# A nanobody against a sponge kinesin light chain

Our target is a kinesin light chain from the sponge Amphimedon queenslandica, possibly just one domain of it. The site we are looking at is a largely helical surface with adjoining loops, where hydrophobic side chains lie beside polar and positively charged ones.

Here is the target: MSNVDFYIGLLLSNAGHYEESQAYLESARRLQNKFHGSQSITVATIHHLLANSLTHIRAFAEAKQNKRKAYNIYRTKFGPDHARTVQSFKKHEVYH

And here is the starting binder, a nanobody: QVQLQESGGGLVQPGGSLRLSCAASGSIFIIFIMGWYRQVPGKERELVATIEPGAPPSFADSARGRFTISRGNAKNTVYLQMNNLKPEDTAVYYCWSDDISNFDGETWGQGTQVTVSS

Structure prediction before any mutation:
Amino acid sequence: MSNVDFYIGLLLSNAGHYEESQAYLESARRLQNKFHGSQSITVATIHHLLANSLTHIRAFAEAKQNKRKAYNIYRTKFGPDHARTVQSFKKHEVYH
Amino acid sequence: QVQLQESGGGLVQPGGSLRLSCAASGSIFIIFIMGWYRQVPGKERELVATIEPGAPPSFADSARGRFTISRGNAKNTVYLQMNNLKPEDTAVYYCWSDDISNFDGETWGQGTQVTVSS
């Protein structure tokens, strides 16, 4: 399966094109759910990046939901003390 | 593929300071999580500090207030400044990074020894 939409979304996010990035990342999330499952590390990484893009476009409620999904998957797969888990939890905590 | 190279370890007296460096090649650090783990022989690696663009760094309780982490955006390098070192800080320190070529992957450095002893 191609990861084209994920890489386009990542590149757009890096260039500051957050609305367009969000659309590609959402498309990538749907495809990766089908290929890897909704609880995969791949999907968690997409949720983490979606939360970043959504924050920049001021969609804070949706950003929070994506951050929580990333955190829950990372904590389950890696445990609470892993770098990915800690960074997902920390951003979520700051916005409370 | 990202490759990580640590440097800056060594022998230091209690209360001393060391600065670890981790140079990454073959990647861009704009949105990646990087960090430092440490391992005492016979124990699991434990997270020491993490850094991500646009977020405050995170630290293990044992490092909080004594260690700082920074990232050079124009240099693919992450630094761990360790102050007021204690014998309990003796370990092999490993740089860790997300793997951009595989977004669910990770890359480890070879490790650098830090020894805190009189």

Every structure and outcome you will meet is a computed prediction, and none has been measured. Numbering runs sequentially along each chain, without an antibody scheme, and all replacements are in the binder.

At the start, the binder's framework residues Y37 and L47 sit against target A83. CDR2 reaches toward target Q87 and K91, while CDR3 stretches from target R84 across to F6 and Y7.

## CDR2 and CDR3 around target Q87 and R84

Round one makes three replacements: T to D at position 50, A to V at position 55 and S to N at position 101. Predicted affinity falls sharply. Binder T50 normally rests on target A83 and hydrogen-bonds to Q87, binder A55 touches target K91, and the backbone of binder S101 bonds to target Y7. Burying a charge at 50 could be costly, but the variant has no reliable pose to check.

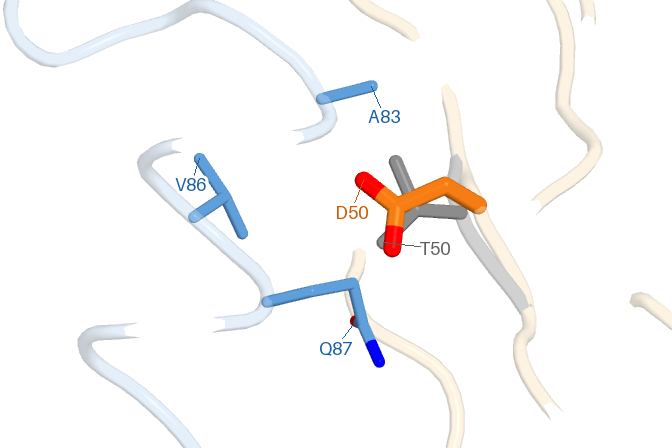
T to D at position 50, overlaid on the earlier pose near target A83, V86 and Q87, with the old side chain gray, the new one orange and target residues blue. Here and below, any dashes link polar atoms that lie close in one sampled model; the discussion ignores those that don't recur across predictions.

Next come P to V at position 57 and D to A at position 98, and predicted binding is much weaker. Binder P57 has no lasting contact to lose, but D98 forms a salt bridge with target R84 that alanine cannot make. That loss may matter, as may loosening CDR2; the new placement is too uncertain to tell.

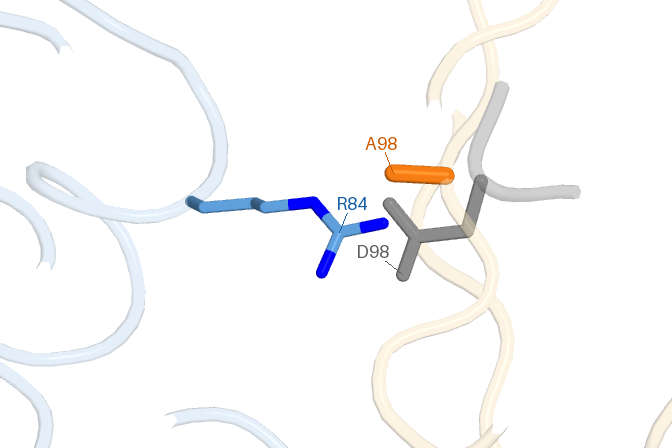
D to A at position 98, overlaid on the earlier pose beside target R84.

In round three we have P to R at position 56, D to H at position 98 and G to L at position 105. The modelled interface deteriorates badly. Binder P56 only grazes target Q87 and K90, whereas D98 and the backbone of G105 both hold target R84. No clear pose emerges, and adding positive charge while removing negative charge plausibly suits this basic patch poorly.

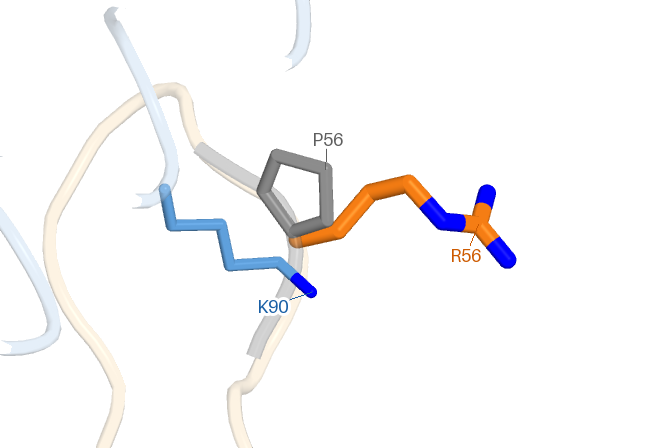
P to R at position 56, overlaid on the earlier pose near target K90.

Round four stays within CDR3: I to L at position 100, S to P at position 101 and F to G at position 103. Predicted affinity rises substantially, making this the best design so far.

Where isoleucine merely brushed target Y7, binder L100 nestles against target L10 and L49. Binder P101 keeps the backbone bond to target Y7 and adds packing against it. Glycine at 103 gives up phenylalanine's contacts with target F6, T42, T45 and R84. Meanwhile, CDR1 gains contacts with target L11, N14 and N52, and CDR2 lets go of target K91. Perhaps shedding a bulky ring lets the loop settle onto the leucines, though we cannot divide the credit among the three replacements.

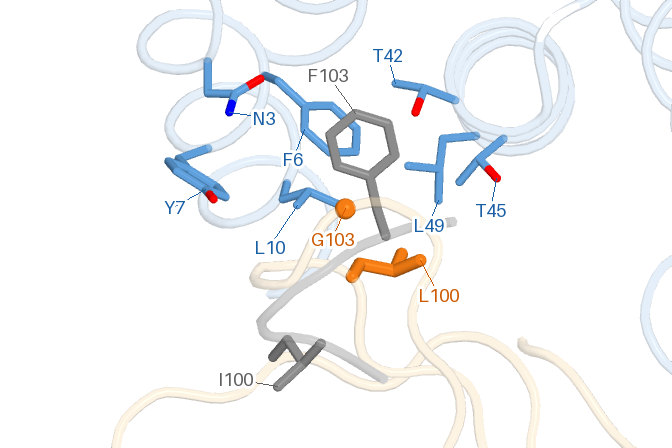
F to G at position 103 and I to L at position 100, with target residues including F6, Y7, L10, T45 and L49.

Carrying those three forward, round five tries E to R at position 52 and P to K at position 53. Predicted binding becomes far weaker. Binder E52 has been hydrogen-bonding to target H48 and Q87 and pairing with K67, while binder P53 hardly reaches the target. The variant cannot be placed with confidence; repulsion from target K67 is one reasonable explanation.

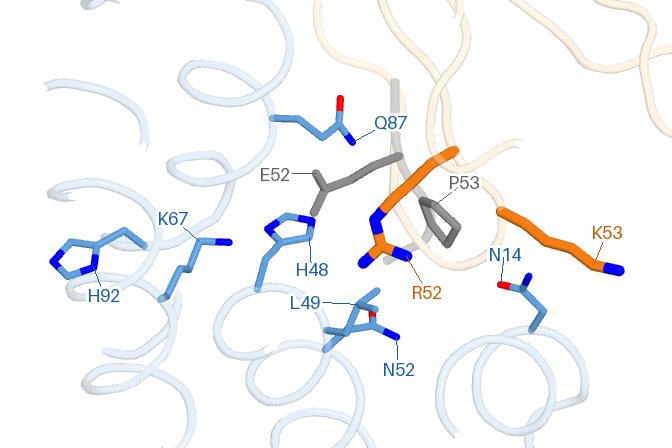
E to R at position 52 and P to K at position 53, near target H48, N52, K67 and Q87.

With G to A at position 54 and D to E at position 98, round six brings a steep fall in predicted affinity. The backbone of binder G54 bonds to target H92 and E93, and D98 by now only skims target R84. Even a methyl group might disturb so close a backbone approach, but there is no dependable pose to confirm it.

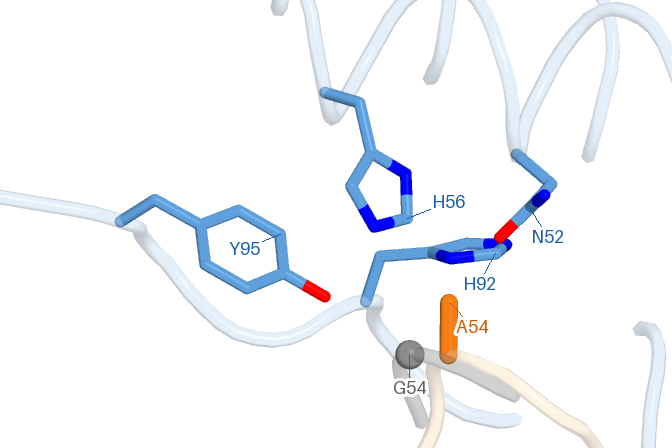
G to A at position 54, overlaid on the earlier pose near target N52, H56, H92 and Y95.

## CDR1 and its neighbours along the helices

Round seven combines F to G at position 32, T to Y at position 50 and D to E at position 98. The modelled interface deteriorates severely, leaving no trustworthy pose. Glycine removes the ring that lies across target H48, L49 and N52, and tyrosine probably crowds the space beside target A83 and Q87.

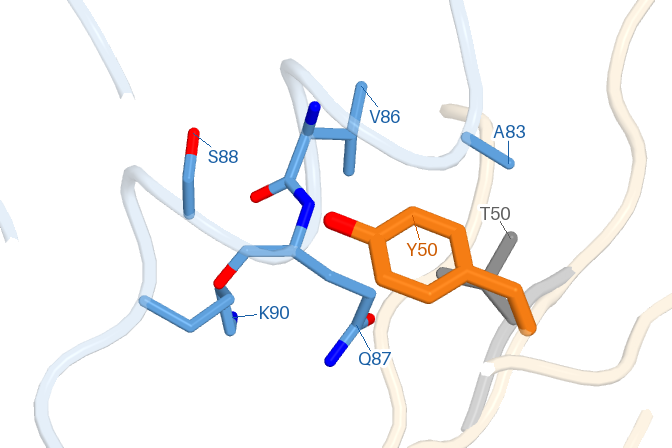
T to Y at position 50, overlaid on the earlier pose among target A83, V86, Q87, S88 and K90.

Round eight pairs I to M at position 30 with D to E at position 98, and predicted binding is much weaker. Binder I30 fits against target L10, L11 and N14. Flexible methionine may fill that spot less well, but the pose is unresolved, and the old contacts hardly explain so large a loss from such mild replacements.

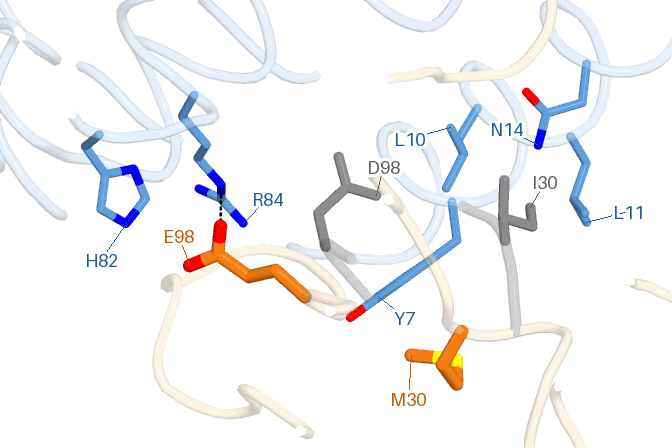
I to M at position 30 and D to E at position 98, with target Y7, L10, L11, N14, H82 and R84.

Then we take F to I at position 32, L to V at position 100 and D to Y at position 104. Predicted affinity drops a long way. Binder F32 and L100 both lean on target L49, and D104 on target I41. With no convincing pose, we can only infer that the two smaller side chains leave the hydrophobic patch underfilled.

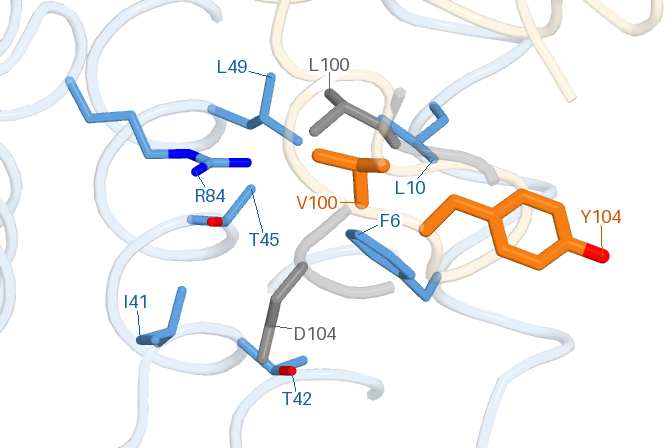
L to V at position 100 and D to Y at position 104, overlaid on the earlier pose near target L10, I41, T45 and L49.

## The surface around target A83 and Q87

Round ten brings T to N at position 50 and D to M at position 104. Predicted binding is weaker. Asparagine trades the hydrogen bond to target Q87 for one to the A83 backbone. Methionine keeps target I41, adds F6, T42 and T45, and bonds through its backbone to R84. However, CDR1 loses target N14 and N52, and binder E52 loses its salt bridge to target K67. Local gains, it seems, can be outweighed elsewhere.

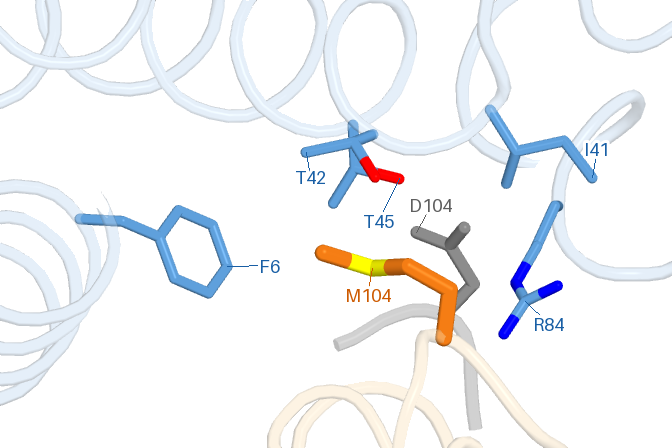
D to M at position 104, with target F6, I41, T42, T45 and R84.

Round eleven brings T to A at position 50 and E to D at position 52. The modelled interface improves, and both replacements join the best design so far.

Binder A50 still fits against target A83 and Q87, without threonine's hydrogen bond. Binder D52 holds target Q87 but gives up H48 and K67, and binder E106 loses its bond to target H82. In exchange, binder I51 rests on target Y95, binder P53 bonds to that tyrosine backbone to backbone, and the backbone of binder G54 bonds to target N52. The two shorter side chains may together let CDR2 draw closer to the target's terminal loop.

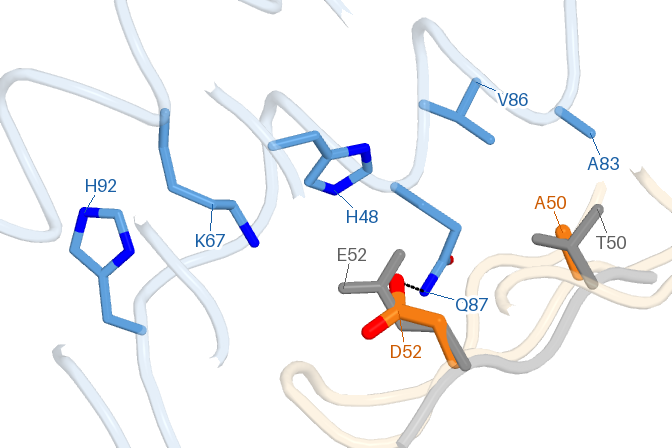
E to D at position 52 and T to A at position 50, with target H48, K67, A83, V86, Q87 and H92.

From that design, round twelve tests P to S at position 56, S to T at position 58 and N to Y at position 102. Predicted affinity falls steeply. Serine at 56 loses proline's backbone bond to target Q87 and its packing on E93. Threonine preserves the contacts with target V86 and Q87, and neither residue at 102 engages the target steadily. The binder's I51 and P53 also release target Y95, suggesting that CDR2 has lost its fit.

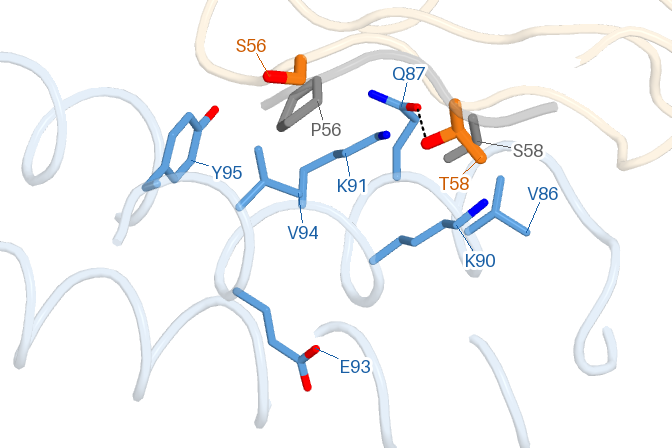
P to S at position 56 and S to T at position 58, with target residues including V86, Q87, K90, E93 and Y95.

## Across all three binder loops

For round thirteen, it is I to F at position 31 and D to E at position 98, and predicted binding weakens. Binder F31 reaches target Y7 and L10 from a previously idle position, and the longer E98 forms a salt bridge with target R84. But the pose shifts, pulling binder F32 off target H48, L49 and N52. The new contacts apparently fail to compensate.

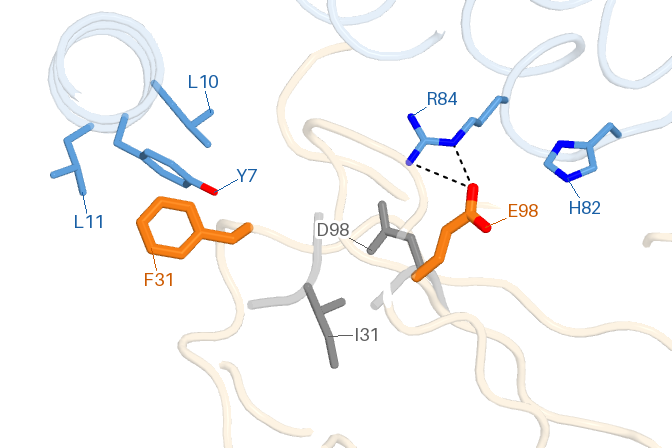
I to F at position 31 and D to E at position 98, with the old binder overlaid on the new pose near target Y7, L10, L11, H82 and R84.

Round fourteen introduces I to Y at position 33, A to P at position 50 and G to H at position 103. The modelled interface deteriorates greatly. Binder I33 sits among target H48, R84 and Q87, A50 against target A83 and Q87, and G103 now bonds through its backbone to target T45. Rings may be too bulky or restrictive here, although no credible pose is available to show it.

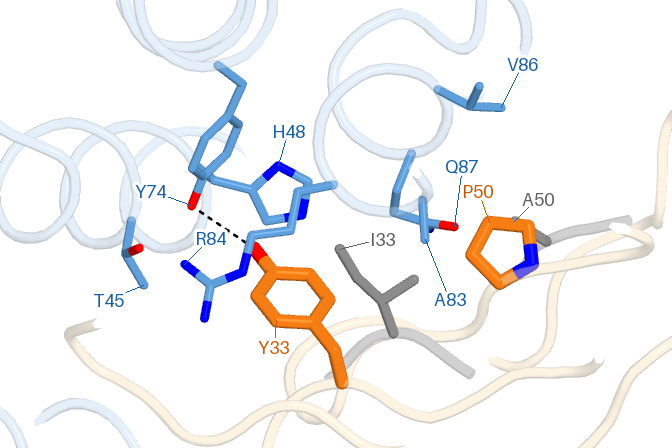
I to Y at position 33 and A to P at position 50, with target residues including H48, A83, R84 and Q87.

In round fifteen, A to T at position 50 accompanies S to T at position 58. Predicted binding is far weaker. The restored T50 regains its hydrogen bond to target Q87, but T58 loses serine's bonds to that residue and simply packs against target V86, Q87 and K90. Binder F32 also leaves its helical patch, so the extra bulk may be changing how the whole nanobody sits.

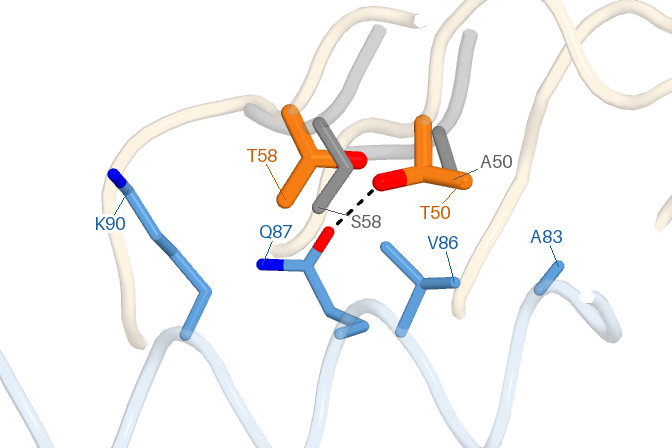
S to T at position 58 and A to T at position 50, beside target A83, V86, Q87 and K90.

Round sixteen uses S to T at position 58, L to N at position 100 and G to N at position 105, and predicted affinity falls heavily. Positions 58 and 105 keep their contacts. Polar N100, though, abandons target L10, T45 and L49, and binder I51 and P53 lose target Y95. Losing that hydrophobic packing is a likely contributor.

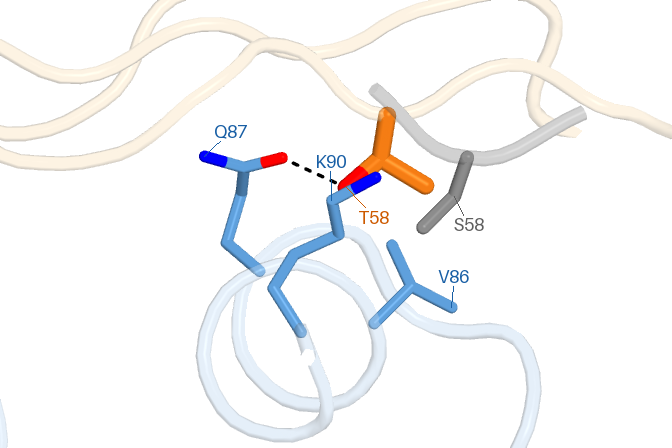
S to T at position 58, beside target V86, Q87 and K90.

With P to V at position 53 and S to T at position 58, round seventeen gives much weaker predicted binding. Valine lacks proline's backbone bond to target Y95 and just grazes N14, while binder I51 and G54 lose their holds on target Y95 and N52. Threonine keeps its bonds and even adds target K90. Proline may be shaping the loop, but threonine cannot be cleared, since every variant carrying it fares poorly.

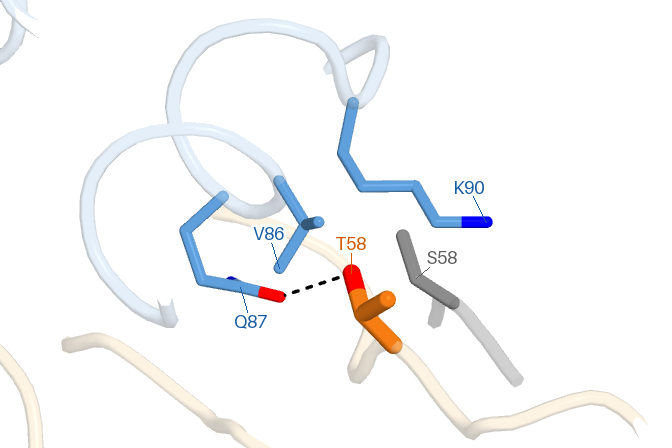
S to T at position 58, with target V86, Q87 and K90 drawn around it.

Round eighteen makes I to L at position 30, L to V at position 100 and G to R at position 105. The modelled interface deteriorates markedly. As the pose shifts, binder position 30 moves from target L10 to Y7, V100 scarcely reaches target L10 and T45, and R105 loses glycine's backbone bond to target R84. Binder D98 regains its salt bridge, which again appears insufficient to offset lost packing.

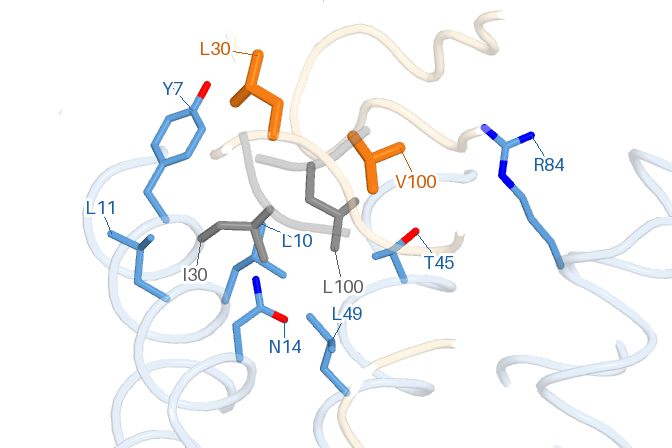
L to V at position 100 and I to L at position 30, with target residues including Y7, L10, T45 and L49.

## The whole interface

The best design overall comes from round eleven. It carries A50, D52, L100, P101 and G103, its interface is confidently modelled, and its predicted binding is far stronger than at the start.

Here is its sequence: QVQLQESGGGLVQPGGSLRLSCAASGSIFIIFIMGWYRQVPGKERELVAAIDPGAPPSFADSARGRFTISRGNAKNTVYLQMNNLKPEDTAVYYCWSDDLPNGDGETWGQGTQVTVSS

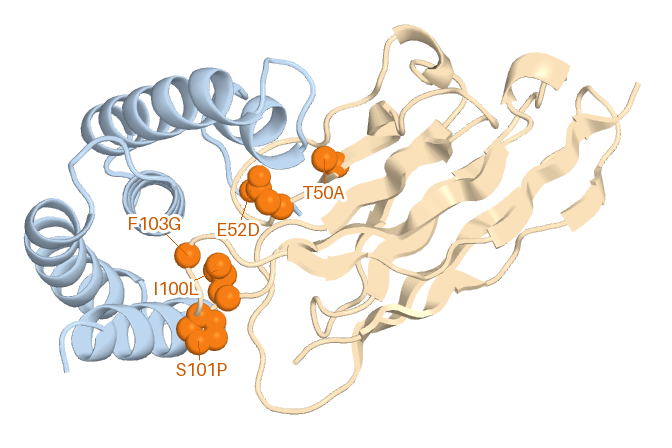
The final complex, with the target pale blue, the binder pale orange and side chains that differ from the start as orange spheres.

So what does this target want? Remembering that replacements always come in groups, we can say the predictions favor hydrophobic cover for the helices: binder I30 and L100 on target L10, F32 and L100 on target L49, and P101 on target Y7. Binder I33 and W96 flank target R84, with framework Y37 and L47 at target A83.

In CDR2, they favor compact side chains around target Q87: alanine at 50, aspartate at 52 and serine at 58. The binder's P53, G54, A55, P56 and P57 lay their backbone along the target's terminal stretch, with I51 on target Y95. In CDR3, glycines at 103 and 105 offer backbone bonds to target T45 and R84.

The predictions argue against bulk at 50, positive charge in CDR2, a shorter or polar residue at 100, and disturbing these prolines and glycines. They also discourage adding a salt bridge or a patch of packing if it costs the binder its fit at F32 or along CDR2.